Side-chain swaps in a nanobody directed at ribosomal protein uL29

The starting design was a nanobody (VHH) modelled against the N-terminus and helices of large ribosomal subunit protein uL29 from Pseudomonadota. Every structure and binding effect described here was predicted by computation, not measured.

Starting design: QVQLVESGGGPVEAGGSLRLSCAASGRTSSLVKMAWFRQAPGKEREFLSVLIAIIDSTSIADSVKGRFTMSRDPAKITVYLQMNGLKPEDTAVYYCAADSRLSLFRYSSPELYDDWGQGTQVTVSS

Target: MMKIEDLKKKTDSELKDLLLQNKREKLNLRIQKVNGQLESPAQVRKARKLVARIKTLMHQKHQEAKV

Residues are numbered sequentially along each chain, without an antibody numbering scheme. The binder's CDR1 lay along target M1 and M2, forming backbone hydrogen bonds with both. In CDR2, binder I54 rested among target M2, K3, I4, L7 and L50. CDR3 covered the helices and the loop between them: binder L104 met target A47 and L50, binder F105 nestled among target N22, E25, K26, L29, V44, A47, R48 and V51, and binder Y107 and S108 reached target E39.

(1) M34→I + R101→H left predicted binding essentially unchanged. Isoleucine lay against target M1 as methionine had, and histidine, like arginine, only grazed target Q21. The starting design remained the running best.

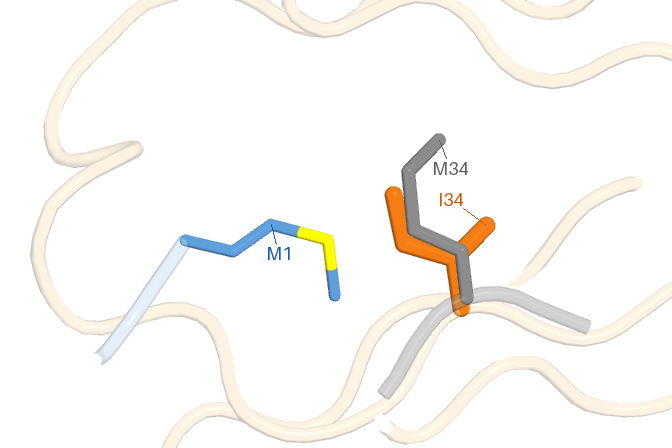
Binder M34→I beside target M1, with the old side chain gray, the new one orange and the target blue. Throughout, dashed lines are the polar contacts of just the one model drawn; the text goes by what most predictions agree on, which may be fewer bonds.

(2) L31→I + I55→D was computed to be favorable. Binder residue 31 kept its contacts with target M1 and M2, while D55 gave up the isoleucine's packing against target K46 and L50. Nearby, target K3 gained a hydrogen bond from the backbone of binder A53 and a salt bridge with binder D56, which may have outweighed its new proximity to the positive binder R72. Both swaps were carried forward.

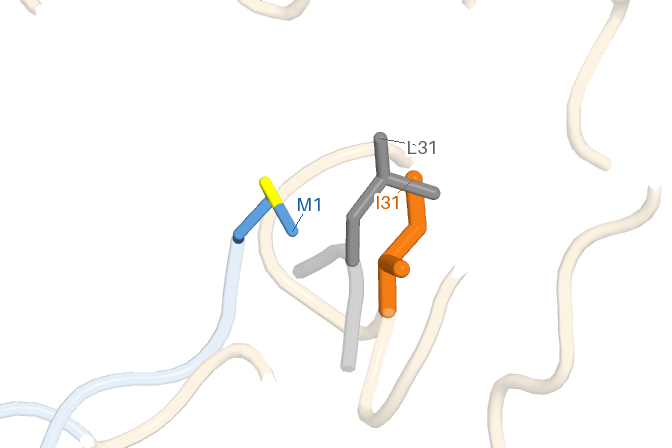
Binder L31→I beside target M1.

(3) With A53→G + S103→N + S108→G, predicted binding was reduced. The original residues had touched target M1 and K3, E25, and L38 and E39, respectively. The variant could not be placed reliably; the glycines may have removed useful contacts and loosened two loops, but their effect was inseparable from the asparagine's.

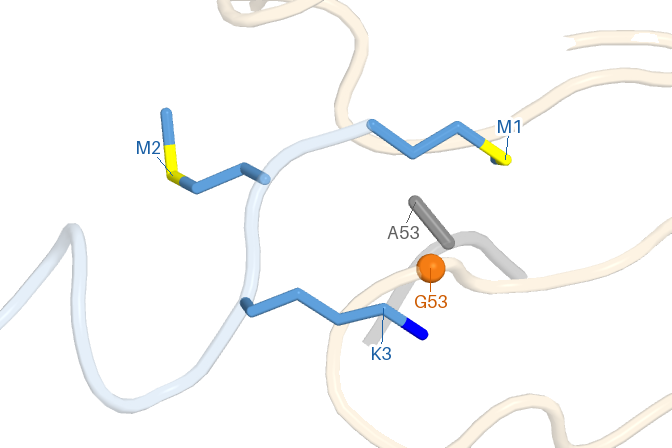
Binder A53→G with target M1, M2 and K3.

(4) L102→Q + S109→R was expected to give a stronger binder. Residue 102 remained at the fringe, near target Q21 and N22, whereas the long arginine lay against target Q32, which serine had scarcely reached. That added reach was a plausible source of the gain, and both swaps entered the running best.

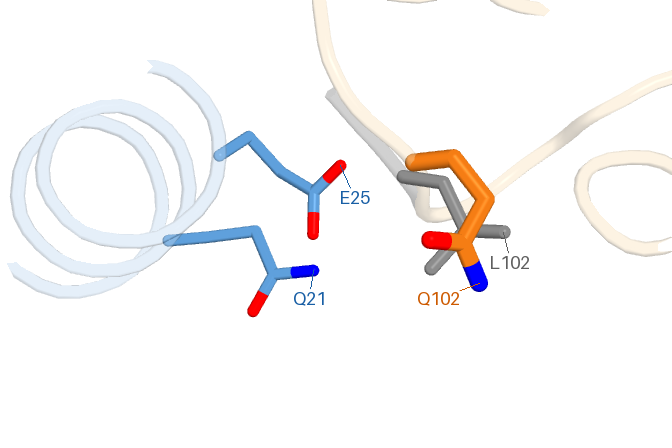
Binder L102→Q with target Q21 and E25.

(5) F105→D + R109→S was computed to be highly unfavorable, and no dependable complex emerged. The phenyl ring had filled a pocket lined by target L29, A47 and V51, along with N22, K26 and R48. A short, charged aspartate would probably be costly to bury there, although the variant also removed the arginine that met target Q32.

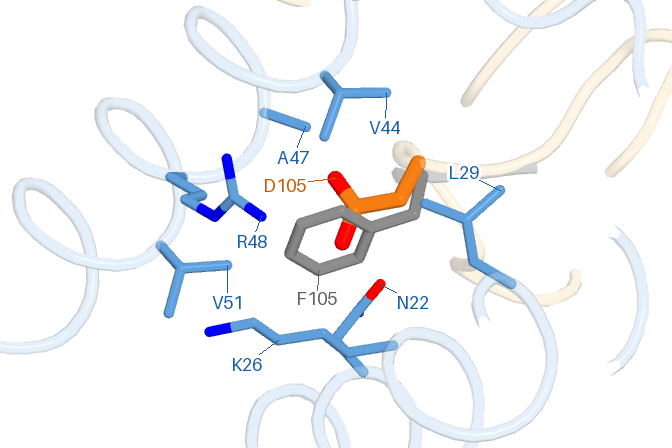
Binder F105→D, laid onto the earlier design's pose, among target N22, K26, L29, V44, A47, R48 and V51.

(6) Predicted binding was greatly reduced by I54→F + Y107→S, which left the binder's placement uncertain. Binder I54 had fitted against target K3, I4, L7 and L50, while binder Y107 had covered target E39 and Q43 and hydrogen-bonded to the S40 backbone. Crowding at the first site, loss of the ring at the second, or both could have been responsible.

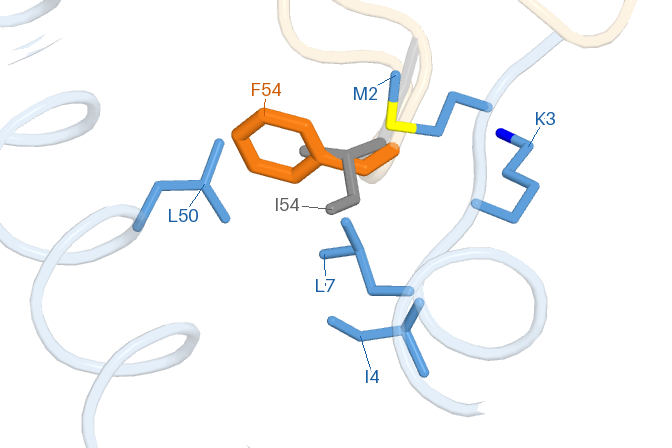
Binder I54→F, laid onto the earlier design's pose, with target M2, K3, I4, L7 and L50.

(7) I54→L + R109→L improved predicted binding. Binder L54 occupied the same largely nonpolar patch, exchanging a backbone hydrogen bond with target M2 for packing against it, and binder L109 still touched target Q32. Leucine's different branching may have suited the patch, though neither swap was tested alone. This variant became the running best.

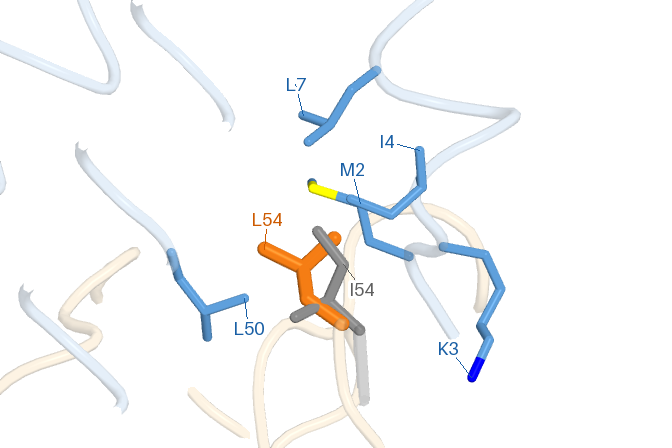
Binder I54→L with target M2, K3, I4, L7 and L50.

(8) L54→V + Y107→A was expected to make a much weaker binder, and its pose was unresolved. Both side chains became smaller: valine presumably reached less far toward target L7 and L50, and alanine could not replace the tyrosine's broad contact with target E39 and Q43.

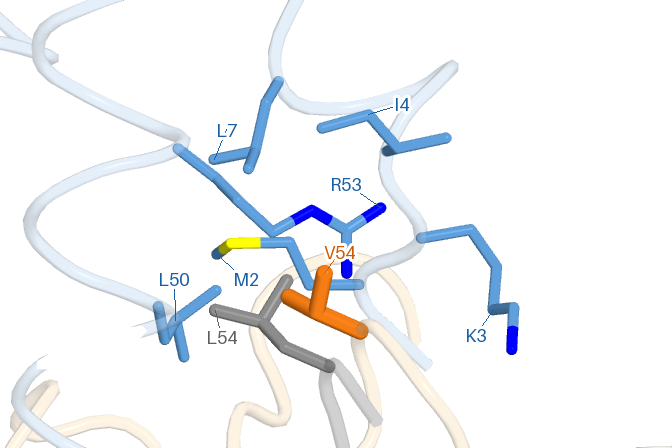
Binder L54→V with target M2, K3, I4, L7, L50 and R53.

(9) S59→Q + S108→V was computed to be strongly unfavorable. Glutamine gained hydrogen bonds to target S40 and Q43, and valine lay against target Q37, L38 and E39. However, the hydrogen bonds from the binder S108 side chain to target Q32 and E39 disappeared, suggesting that this small hydroxyl mattered more than the added contacts.

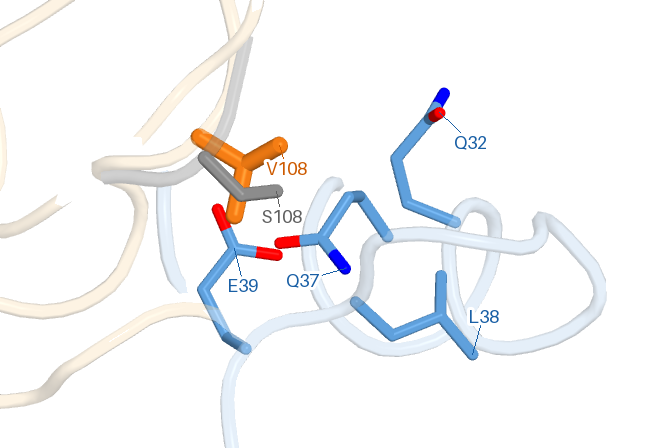
Binder S108→V with target Q32, Q37, L38 and E39.

(10) S103→D + L104→F reduced predicted binding. Aspartate replaced a hydrogen bond to target E25 with a close approach of two negative charges. Phenylalanine reached target M2 and I54, but binder L54 lost contact with target M2 and L7. Repulsion and disturbed CDR2 packing may both have contributed, despite new polar bonds to target K46.

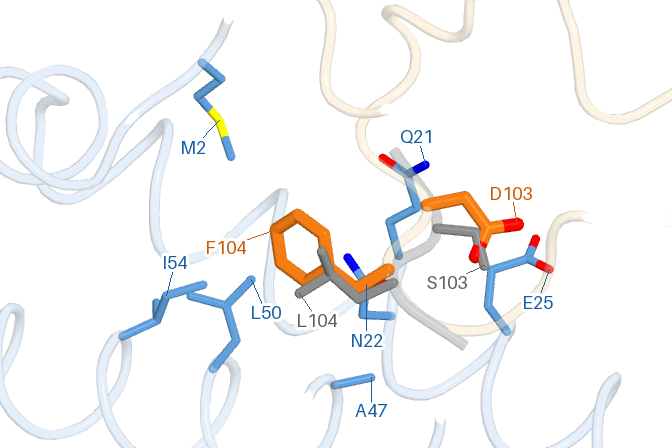
Binder S103→D + L104→F with target M2, Q21, N22, E25, A47, L50 and I54.

(11) For S29→G + L54→F + S103→D, predicted binding was sharply reduced, with no trustworthy model of the complex. Binder S29 had been peripheral, so the likelier causes were a bulky ring in the patch around target L7 and an acid beside target E25.

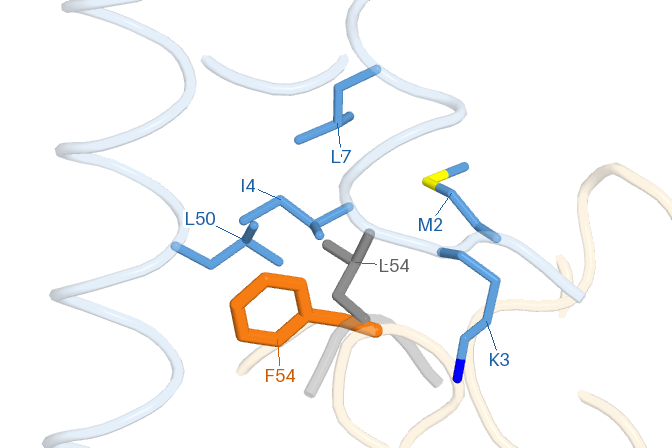
Binder L54→F with target M2, K3, I4, L7 and L50.

(12) S103→M + L112→R was expected to yield a far weaker binder. Binder S103 had hydrogen-bonded to target E25, which binder L112 had only brushed. Methionine may have been too large for the serine's place, but without a reliable pose the cause stayed open.

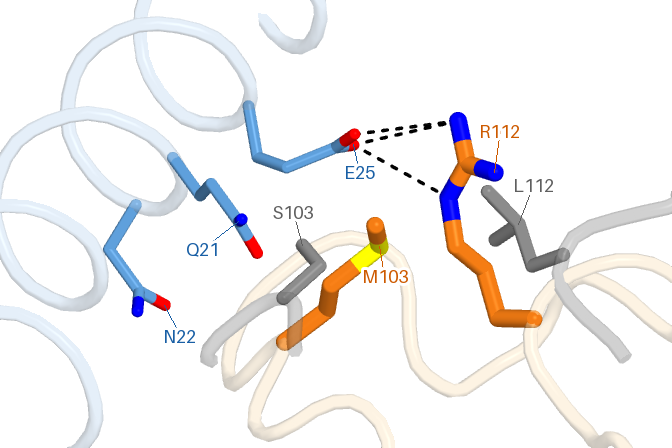
Binder S103→M + L112→R with target Q21, N22 and E25.

(13) I31→T + S57→T + L104→P was computed to be very unfavorable, and the binder found no convincing position. Its L104 had touched target L50 and hydrogen-bonded through its backbone to target N22, an arrangement that proline, rigid and lacking an amide hydrogen, could disrupt. The threonines also altered residues that had met target M1, Q43 and K46.

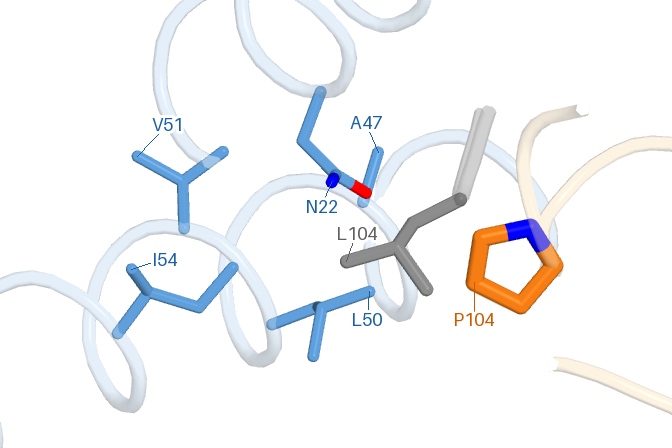
Binder L104→P with target N22, A47, L50, V51 and I54.

(14) T28→G + S57→R greatly reduced predicted binding. Both positions kept their contacts and a few others appeared, but target K3 lost its bonds to binder A53 and D56. That loss, or a positive arginine beside target K46, may have mattered, although the contacts did not clearly explain so large an effect.

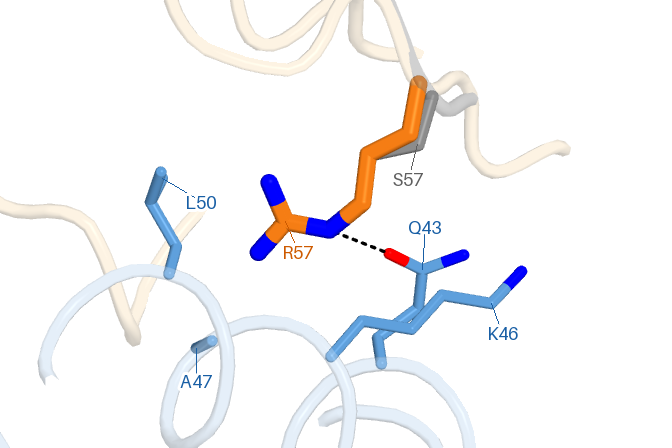
Binder S57→R with target Q43, K46, A47 and L50.

(15) With L54→M + Y107→D, a much weaker binder was expected, and no pose was dependable. Methionine preserved nonpolar character, but aspartate removed the aromatic ring and brought a negative charge to a site facing target E39. As in trials 6 and 8, the effects at the two positions could not be separated.

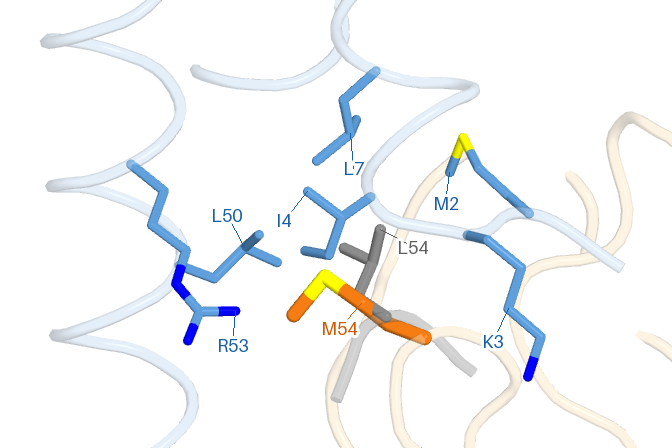
Binder L54→M with target M2, K3, I4, L7, L50 and R53.

(16) After V32→I + M34→I, predicted binding was about the same. Binder I32 lost the valine's contact with target M2 and only skimmed target L18, while binder I34 again lay against target M1. Both sites appeared to tolerate a similar nonpolar residue, and neither swap was kept from this trial.

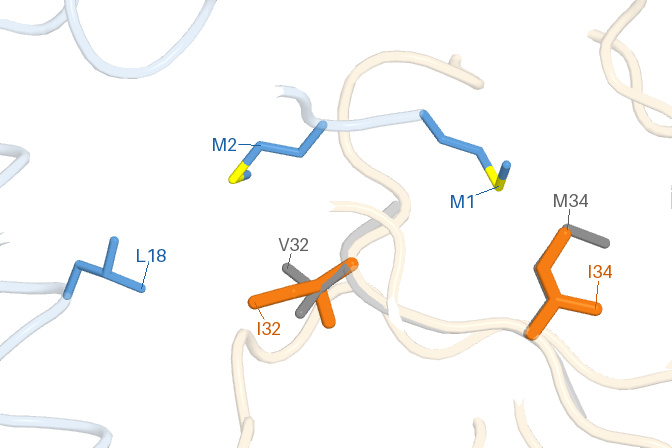
Binder V32→I + M34→I with target M1, M2 and L18.

(17) V32→I + S103→G + L109→R improved predicted binding. Here binder I32 stayed against target M2, and arginine kept the contact with target Q32 while adding a hydrogen bond to the target G36 backbone. Glycine surrendered the bond to target E25, but neighboring binder Q102 gained one to target Q21, perhaps helped by a more flexible backbone. All three swaps were carried forward.

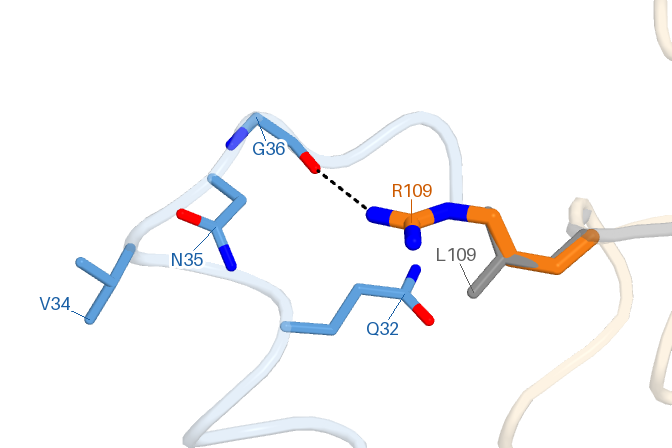
Binder L109→R with target Q32, V34, N35 and G36.

(18) S29→N + L104→F was computed to be unfavorable. Residue 29 stayed marginal, and phenylalanine added contacts with target V51 and I54, but binder Q102 lost its side-chain hydrogen bond to target Q21. As in trial 10, the larger ring may have gained contact at the expense of other binder residues.

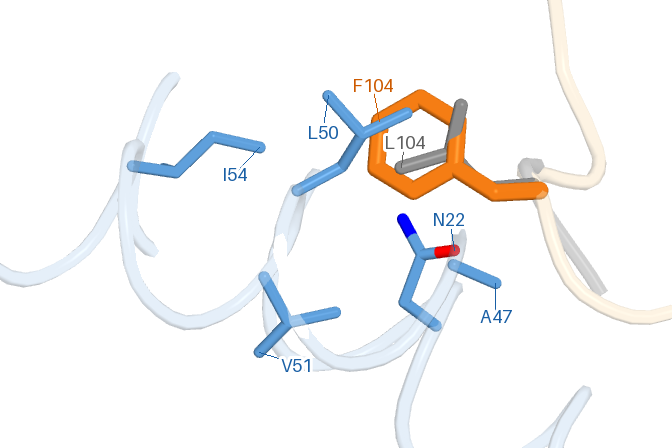
Binder L104→F with target N22, A47, L50, V51 and I54.

The overall best was the design from trial 17, which differed from the start by L31→I + V32→I + I54→L + I55→D + L102→Q + S103→G + S109→R. Its predicted binding was greatly improved, and its interface was modelled with confidence.

Final design: QVQLVESGGGPVEAGGSLRLSCAASGRTSSIIKMAWFRQAPGKEREFLSVLIALDDSTSIADSVKGRFTMSRDPAKITVYLQMNGLKPEDTAVYYCAADSRQGLFRYSRPELYDDWGQGTQVTVSS

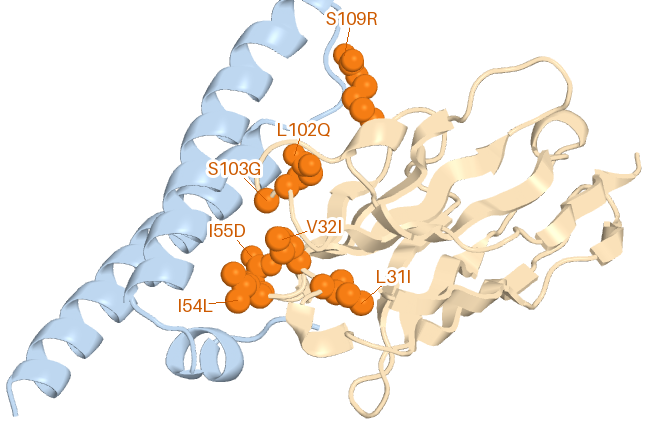
The final complex, with the target pale blue, the binder pale orange and side chains that differ from the start as orange spheres.

Taken together, the predictions favored a binder with three nonpolar anchors: F105 between the target's helices, L104 against target A47 and L50, and L54 on the patch around target I4 and L7. Nonpolar binder residues at 31, 32 and 34 covered target M1 and M2 and tolerated conservative swaps. The target loop around E39 was best matched by binder Y107 and S108, an aromatic ring beside a small hydroxyl. At the edges, the favored design paired binder D56 with target K3, binder Q102 with target Q21, binder R106 with target E25, and binder R109 with target Q32 and G36, while keeping position 103 as small as glycine or serine.

Because swaps always came in groups, these preferences remain inferences. On the binder, the predictions argued against removing the rings at 105 and 107, adding rings at 54 or 104, and placing proline at 104, valine at 108, arginine at 57, or a larger or acidic residue at 103.